# Side-chain changes in a minibinder against a DUF1059 protein

The target is a DUF1059 domain-containing protein from Dorea.

Target sequence: MIKATSQSVCSGITGCQVELLGSGAELIKEYKGVTVAMYRSLRGHMPEELAKEVLVSITKEAIKQAEEKR

Starting binder sequence: MSIEEVIQFFILGYHIHLAFFKFLADPKERKAFLDGSKRVISTYNFLFDEDKYPKDSELMKILKPVRKYLVEKENNQ

This is the structural model for those sequences.
């Protein structure tokens, strides 16, 4: 399960919590589904090439950030 | 869907990707994931406000042309 919950943290600021819960197989399947849904939503609001570029760029940036040492 | 809602969806999408890849990048969490013998639990918190991100960050650089396109589209409609 991939769950996102938003709430107001203080005036004018909204926080969000993302939870990853489940087996590896379940999470991979859900991540694929979320990625498809994200692309379709972006494509609904911008040209196909921009939506693809945005999705690729977000993914690259997320991987880069995830690989940074703590 | 408003411009701001598209931007918030973009920020949400980035953080979902980040949470997934941070999980895989951690050797301890990755082992639990690949073993498949226990449930994985990972939690990540973030803010939607653009002001909380550095203007020169790569995320904001990706967002800039998206916002420009959406603003121009709205002005031409």
């Amino acid at each position: 399960m991939i769950k996102a919950t938003s709430q107001s943290v203080c005036s004018g600021i909204t926080g969000c919590q993302v939870e990853l819960l489940g087996s590896g197989a379940e999470l991979i399947k859900e991540y694929k589904g979320v990625t498809v849904a994200m692309y379709r939503s972006l494509r609904g609001h911008m040209p196909e090439e921009l939506a693809k570029e945005v999705l690729v760029s977000i993914t690259k940036e997320a991987i880069k950030q995830a690989e940074e040492k703590r | 869907m408003s411009i701001e809602e598209v931007i918030q969806f973009f920020i949400l999408g980035y953080h979902i990707h980040l949470a997934f890849f941070k999980f895989l990048a951690d050797p301890k969490e990755r082992k639990a994931f690949l073993d498949g013998s226990k449930r994985v639990i990972s939690t990540y918190n973030f803010l939607f406000d653009e002001d909380k991100y550095p203007k020169d960050s790569e995320l904001m650089k990706i967002l800039k042309p998206v916002r420009k396109y959406l603003v121009e589209k709205e002005n031409n409609q």

All structures and binding effects described here are computed predictions, and nothing has been measured.

## Pro65Lys

My read on Pro65Lys is a large gain in predicted affinity. Pro65, in the binder's third helix, has no steady contact with the target. Lysine lies against target Leu50 and Glu53 and forms a salt bridge with the glutamate, while several contacts along the binder's first helix rearrange.

Proline cannot donate a helical backbone hydrogen bond, so the gain may reflect a more regular helix as well as the new contacts. This variant becomes the baseline, the design on which further changes are made.

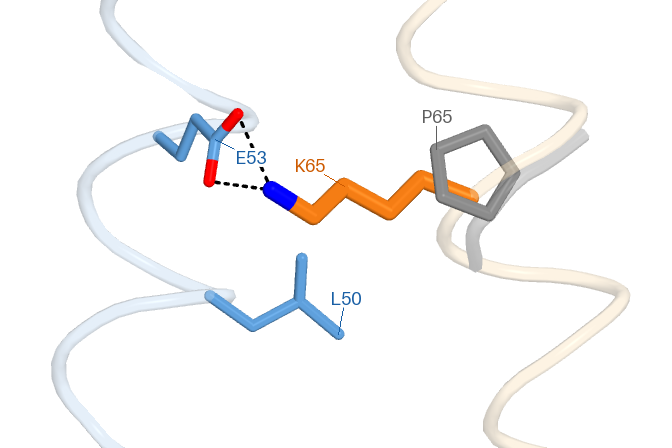
Pro65Lys beside target Leu50 and Glu53, with the old side chain in gray, the new one in orange and target residues in blue. Dashes in these pictures mark polar contacts in a single prediction; the text follows the consensus of the predictions, so the two can differ.

## Asp51Lys

The binder with Asp51Lys is predicted to be comparable to the baseline. Neither side chain at this loop position holds a contact with the target, which probably explains why reversing the charge matters so little. Binder Glu50 picks up a contact with target Gly12, but the baseline stays as it is.

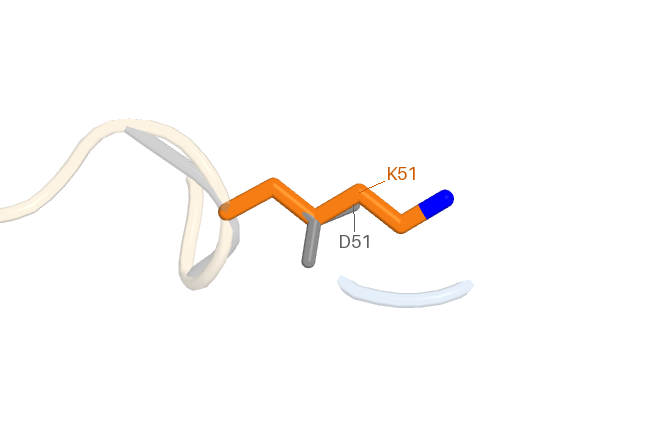
Asp51Lys, with no target residue near enough to be drawn.

## Tyr44Glu

According to the structural model, Tyr44Glu leaves binding essentially unaffected. This strand position loses its packing against target Leu20 but keeps its backbone hydrogen bond to target Val18. Strands pair through main-chain atoms, so the pairing can survive a very different side chain. The baseline keeps Tyr44.

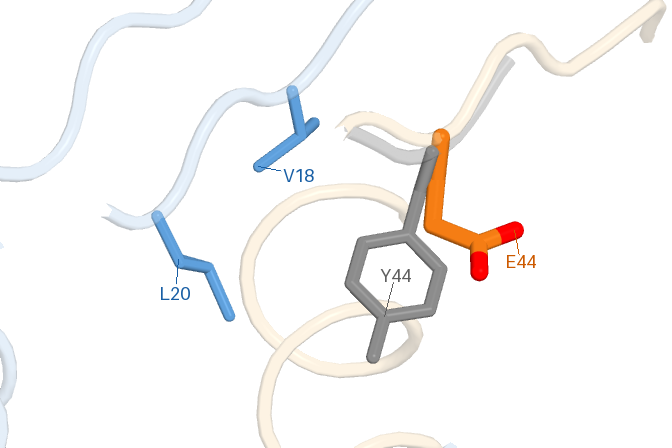
Tyr44Glu with target Val18 and Leu20.

## Val6Ala and Tyr14Ile

I read Val6Ala with Tyr14Ile as a large loss in predicted affinity. Both changes shrink side chains in the first helix. Alanine gives up valine's contact with target His45. The tyrosine spans target Ile58, Glu61 and Ala62, whereas isoleucine reaches only Ile58.

The binder's third helix also loses contacts with target Leu50 and His45. Thinner packing is a likely cause, though we cannot divide the blame between the two changes. Neither is kept.

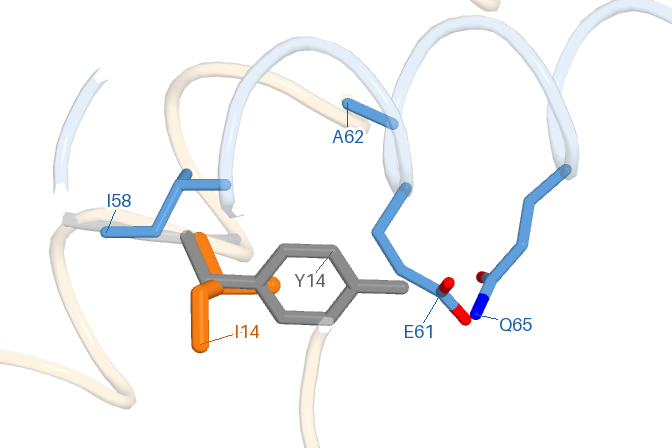
Tyr14Ile with target Ile58, Glu61, Ala62 and Gln65.

## Phe48Asp

With Phe48Asp, the binder is predicted to be far weaker than the baseline. This strand residue retains its backbone hydrogen bond to target Thr14, and aspartate even packs against that residue. Nearby, however, binder Phe46 loses target Cys16 and binder Asp49 loses target Ile13.

Aspartate is charged and poorly suited to strands, so it may unsettle this end of the pairing. Phe48 stays.

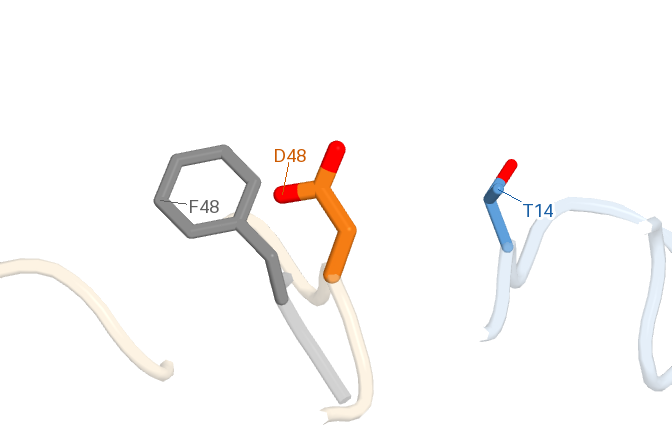
Phe48Asp with target Thr14.

## Leu47Ile

In the model, Leu47Ile has no real effect on binding. The strand's leucine rests on target Ile13, while isoleucine only grazes Ile13, Thr14 and Gly15. Either that packing contributes little, or isoleucine's preference for strands offsets its loss. The baseline is unchanged.

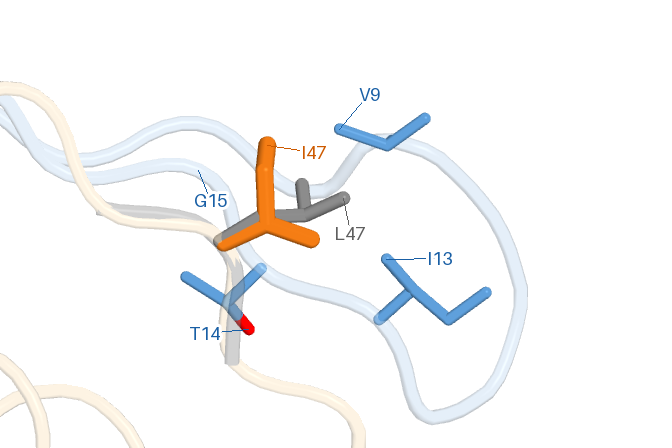
Leu47Ile with target Val9, Ile13, Thr14 and Gly15.

## Phe10Ile

For Phe10Ile, my read is a gain in predicted affinity. From the first helix, phenylalanine contacts target Val54 and Ile58, whereas isoleucine contacts Leu42 and Val54. The patch remains hydrophobic, and the smaller, branched side chain may simply fit better between the target's helices. Ile10 joins Lys65 in the baseline.

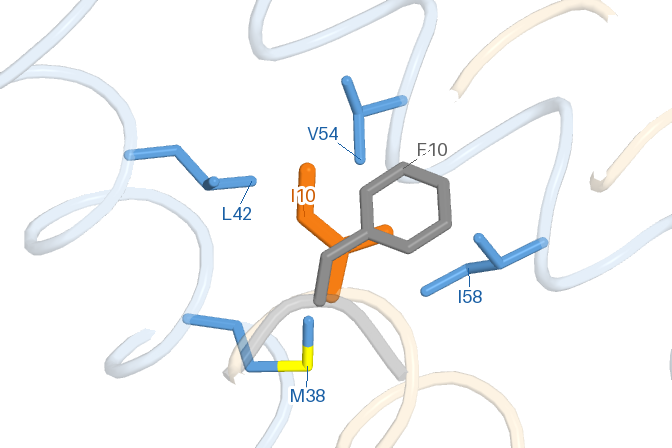
Phe10Ile with target Met38, Leu42, Val54 and Ile58.

## Met1Asn

The binder carrying Met1Asn is expected to bind more weakly than the baseline. The N-terminal methionine lies against target His45, but the shorter, polar asparagine finds no lasting partner. Losing that packing plausibly explains the result, suggesting that even a chain end can contribute. Met1 is retained.

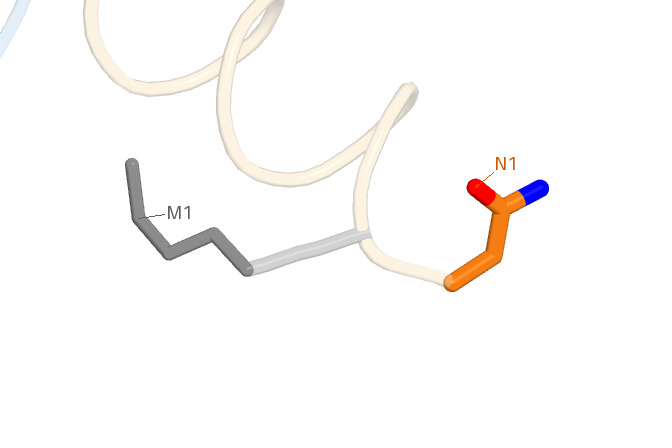
Met1Asn, with the old binder laid onto the new pose and no target residue close enough to draw.

## Phe23Met and Ile41Arg

According to the structural model, Phe23Met and Ile41Arg together increase binding. Position 23, in the first helix, touches target Leu20 before and after, and position 41, in the strand, likewise stays on target Leu21.

Arginine gains no salt bridge, and a few contacts elsewhere disappear, so the contacts do not explain the improvement. Both changes enter the baseline, and neither can take the credit alone.

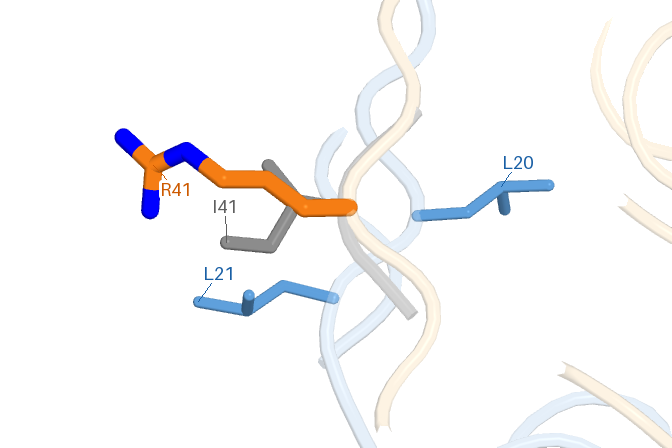
Ile41Arg with target Leu20 and Leu21.

## Tyr53Arg

My read on Tyr53Arg is no real difference in predicted affinity. This loop tyrosine packs against target Glu61 and hydrogen-bonds to it, and arginine substitutes a salt bridge. Charged groups pay a price for shedding water, which may be why the trade comes out even. Tyr53 remains.

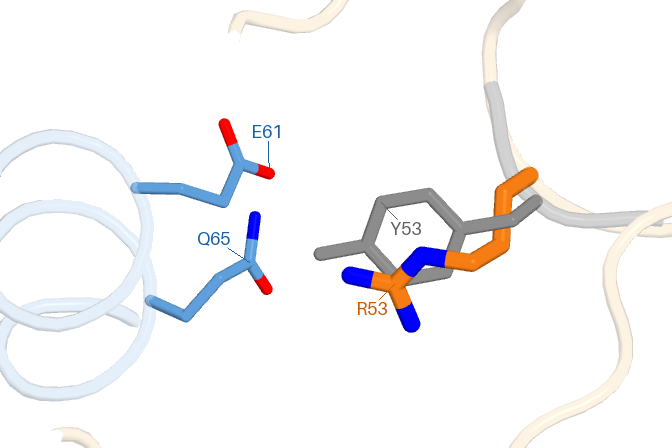
Tyr53Arg with target Glu61 and Gln65.

## Phe9Leu

The Phe9Leu binder is modelled as comparable to the baseline. In the first helix, phenylalanine sits against target Met38, Ser41 and Leu42, which leucine only brushes. Full aromatic coverage seems dispensable here, at least while the side chain stays hydrophobic. The change is not carried forward.

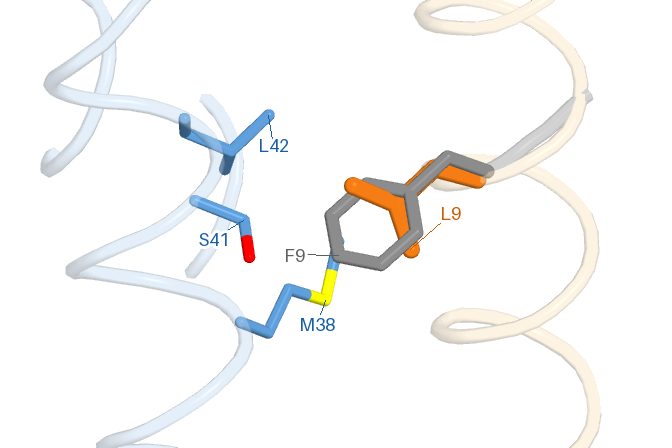
Phe9Leu with target Met38, Ser41 and Leu42.

## Glu58Phe

The model has Glu58Phe leaving binding about where it is. Both residues at this third-helix position touch target Lys60 and make a backbone hydrogen bond to target Glu61. The ring adds packing against target Ser57 and Glu61, but covering such polar residues probably offers little hydrophobic reward. The baseline keeps Glu58.

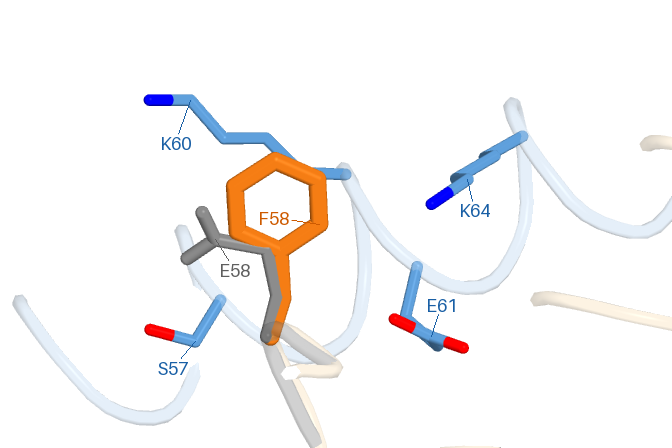
Glu58Phe with target Ser57, Lys60, Glu61 and Lys64.

## His15Ala

I read His15Ala as making little difference to predicted affinity. Alanine in the first helix still reaches target Cys16, as histidine does, suggesting that the ring is unnecessary. Nearby binder residues Ile11 and Leu12 gain contacts without a net benefit. The baseline stands.

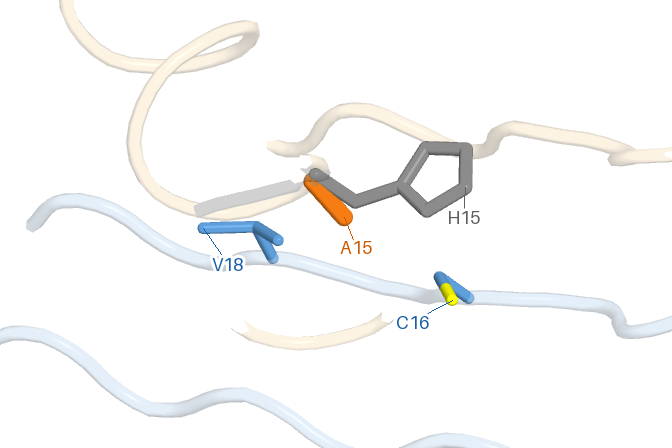
His15Ala with target Cys16 and Val18.

## Phe20Ile

With Phe20Ile, predicted binding is on a par with the baseline. This first-helix position keeps target Tyr31 and exchanges target Leu27 and Ile28 for Leu20. Binder Phe33 takes up both abandoned contacts, so a neighbor may be compensating for the smaller side chain. Phe20 stays.

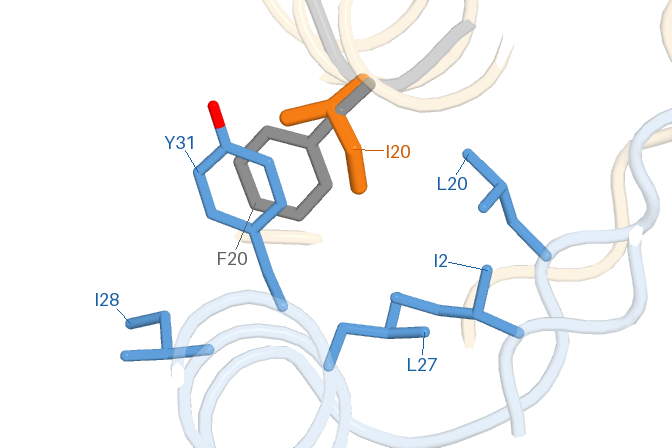
Phe20Ile with target Ile2, Leu20, Leu27, Ile28 and Tyr31.

## His17Tyr and Lys65Met

According to the model, His17Tyr with Lys65Met leaves binding much the same. In the first helix, tyrosine preserves packing against target Tyr31 and Ile58, adds Thr59, and hydrogen-bonds to Thr35 instead of Tyr31. In the third, methionine keeps target Leu50 but loses the packing and salt bridge with Glu53.

That bridge may be dispensable, or the two changes may cancel each other. Neither is adopted.

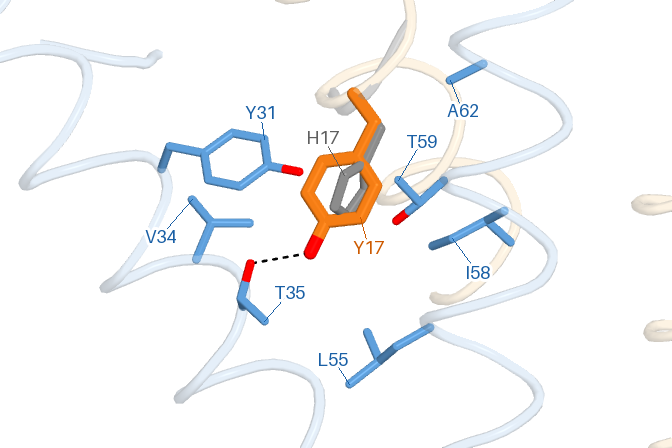
His17Tyr with target Tyr31, Val34, Thr35, Leu55, Ile58, Thr59 and Ala62.

## Val6Gln

For Val6Gln, my read is no real shift in predicted affinity. Glutamine preserves this first-helix position's packing against target His45 and adds a hydrogen bond to it. Such a bond replaces bonds to water, so its net value may be small. Val6 remains in the baseline.

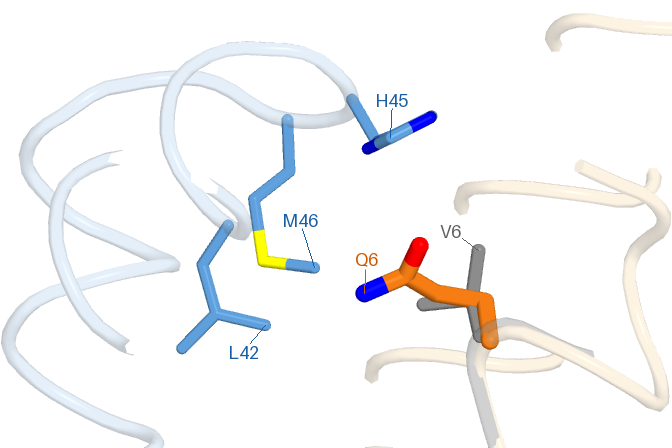
Val6Gln with target Leu42, His45 and Met46.

## Phe33Tyr

The binder with Phe33Tyr is predicted to roughly match the baseline. Either ring in the second helix rests against target Gly24, and the added hydroxyl finds no hydrogen-bond partner on the target, consistent with a neutral exchange. Phe33 is kept.

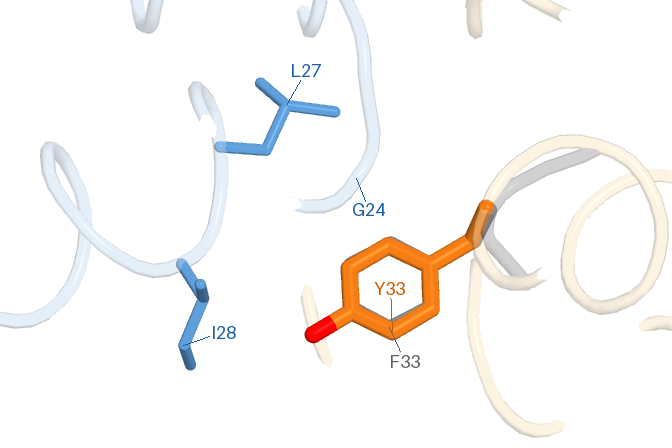
Phe33Tyr with target Gly24, Leu27 and Ile28.

## Val40Trp and Asn45Ser

In the structural model, Val40Trp with Asn45Ser decreases binding. Both lie in the binder's strand. Tryptophan maintains the backbone hydrogen bond to target Gly22 but loses valine's contact with target Leu27. Serine gives up asparagine's hydrogen bond to target Gln17.

Between them, binder Thr43 and Tyr44 also lose packing. The strand's side chains seem to fit less well, though either change could be responsible. Both are dropped.

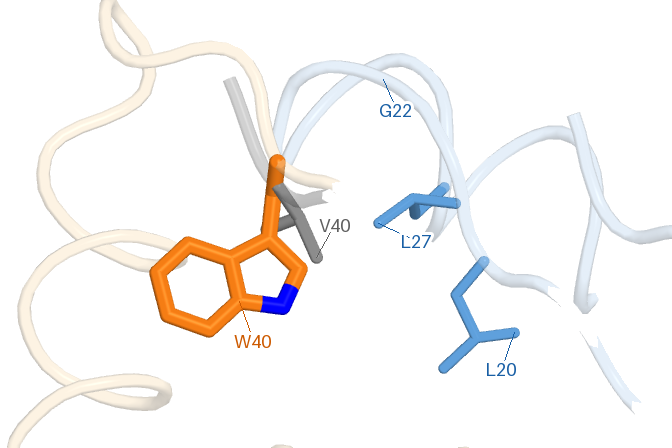
Val40Trp with target Leu20, Gly22 and Leu27.

## The best design and what the target favors

The best design carries Phe10Ile, Phe23Met, Ile41Arg and Pro65Lys, and is predicted to bind far better than the start.

Final sequence: MSIEEVIQFIILGYHIHLAFFKMLADPKERKAFLDGSKRVRSTYNFLFDEDKYPKDSELMKILKKVRKYLVEKENNQ

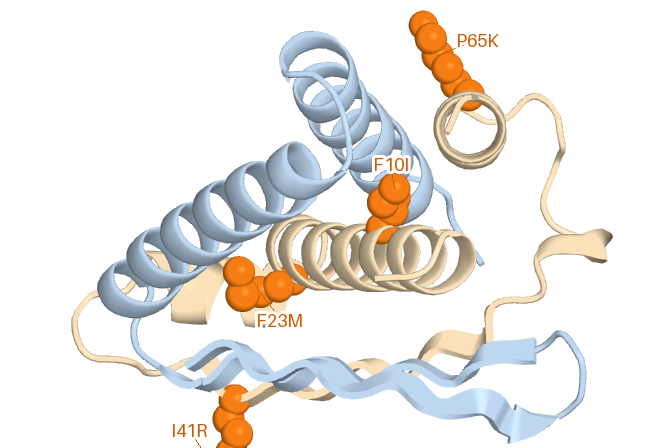
The final complex, with the target in pale blue, the binder in pale orange and side chains that differ from the start as orange spheres.

The predictions favor a largely hydrophobic first helix. Binder Ile10 suits target Leu42 and Val54, Tyr14 spreads across target Ile58, Glu61 and Ala62, and Val6 joins the terminal Met1 against target His45. Binder positions 9, 15 and 20 each tolerate a smaller nonpolar residue.

They also favor a binder strand, residues 40 to 48, paired by its backbone with the target from Gly22 to Thr14. On the binder, this means keeping hydrophobic Phe48, and compact Val40 together with hydrogen-bonding Asn45. Arg41 and Met23 are supported as a pair. In the third helix, position 65 appears to want a long, helix-compatible side chain that reaches target Leu50.

The predictions argue against proline at binder position 65, aspartate at 48 and asparagine at 1, as well as shrinking 6 and 14 together or combining Trp40 with Ser45. A salt bridge from position 53, a ring at 58 or an extra hydrogen bond from 6 brings no clear predicted gain.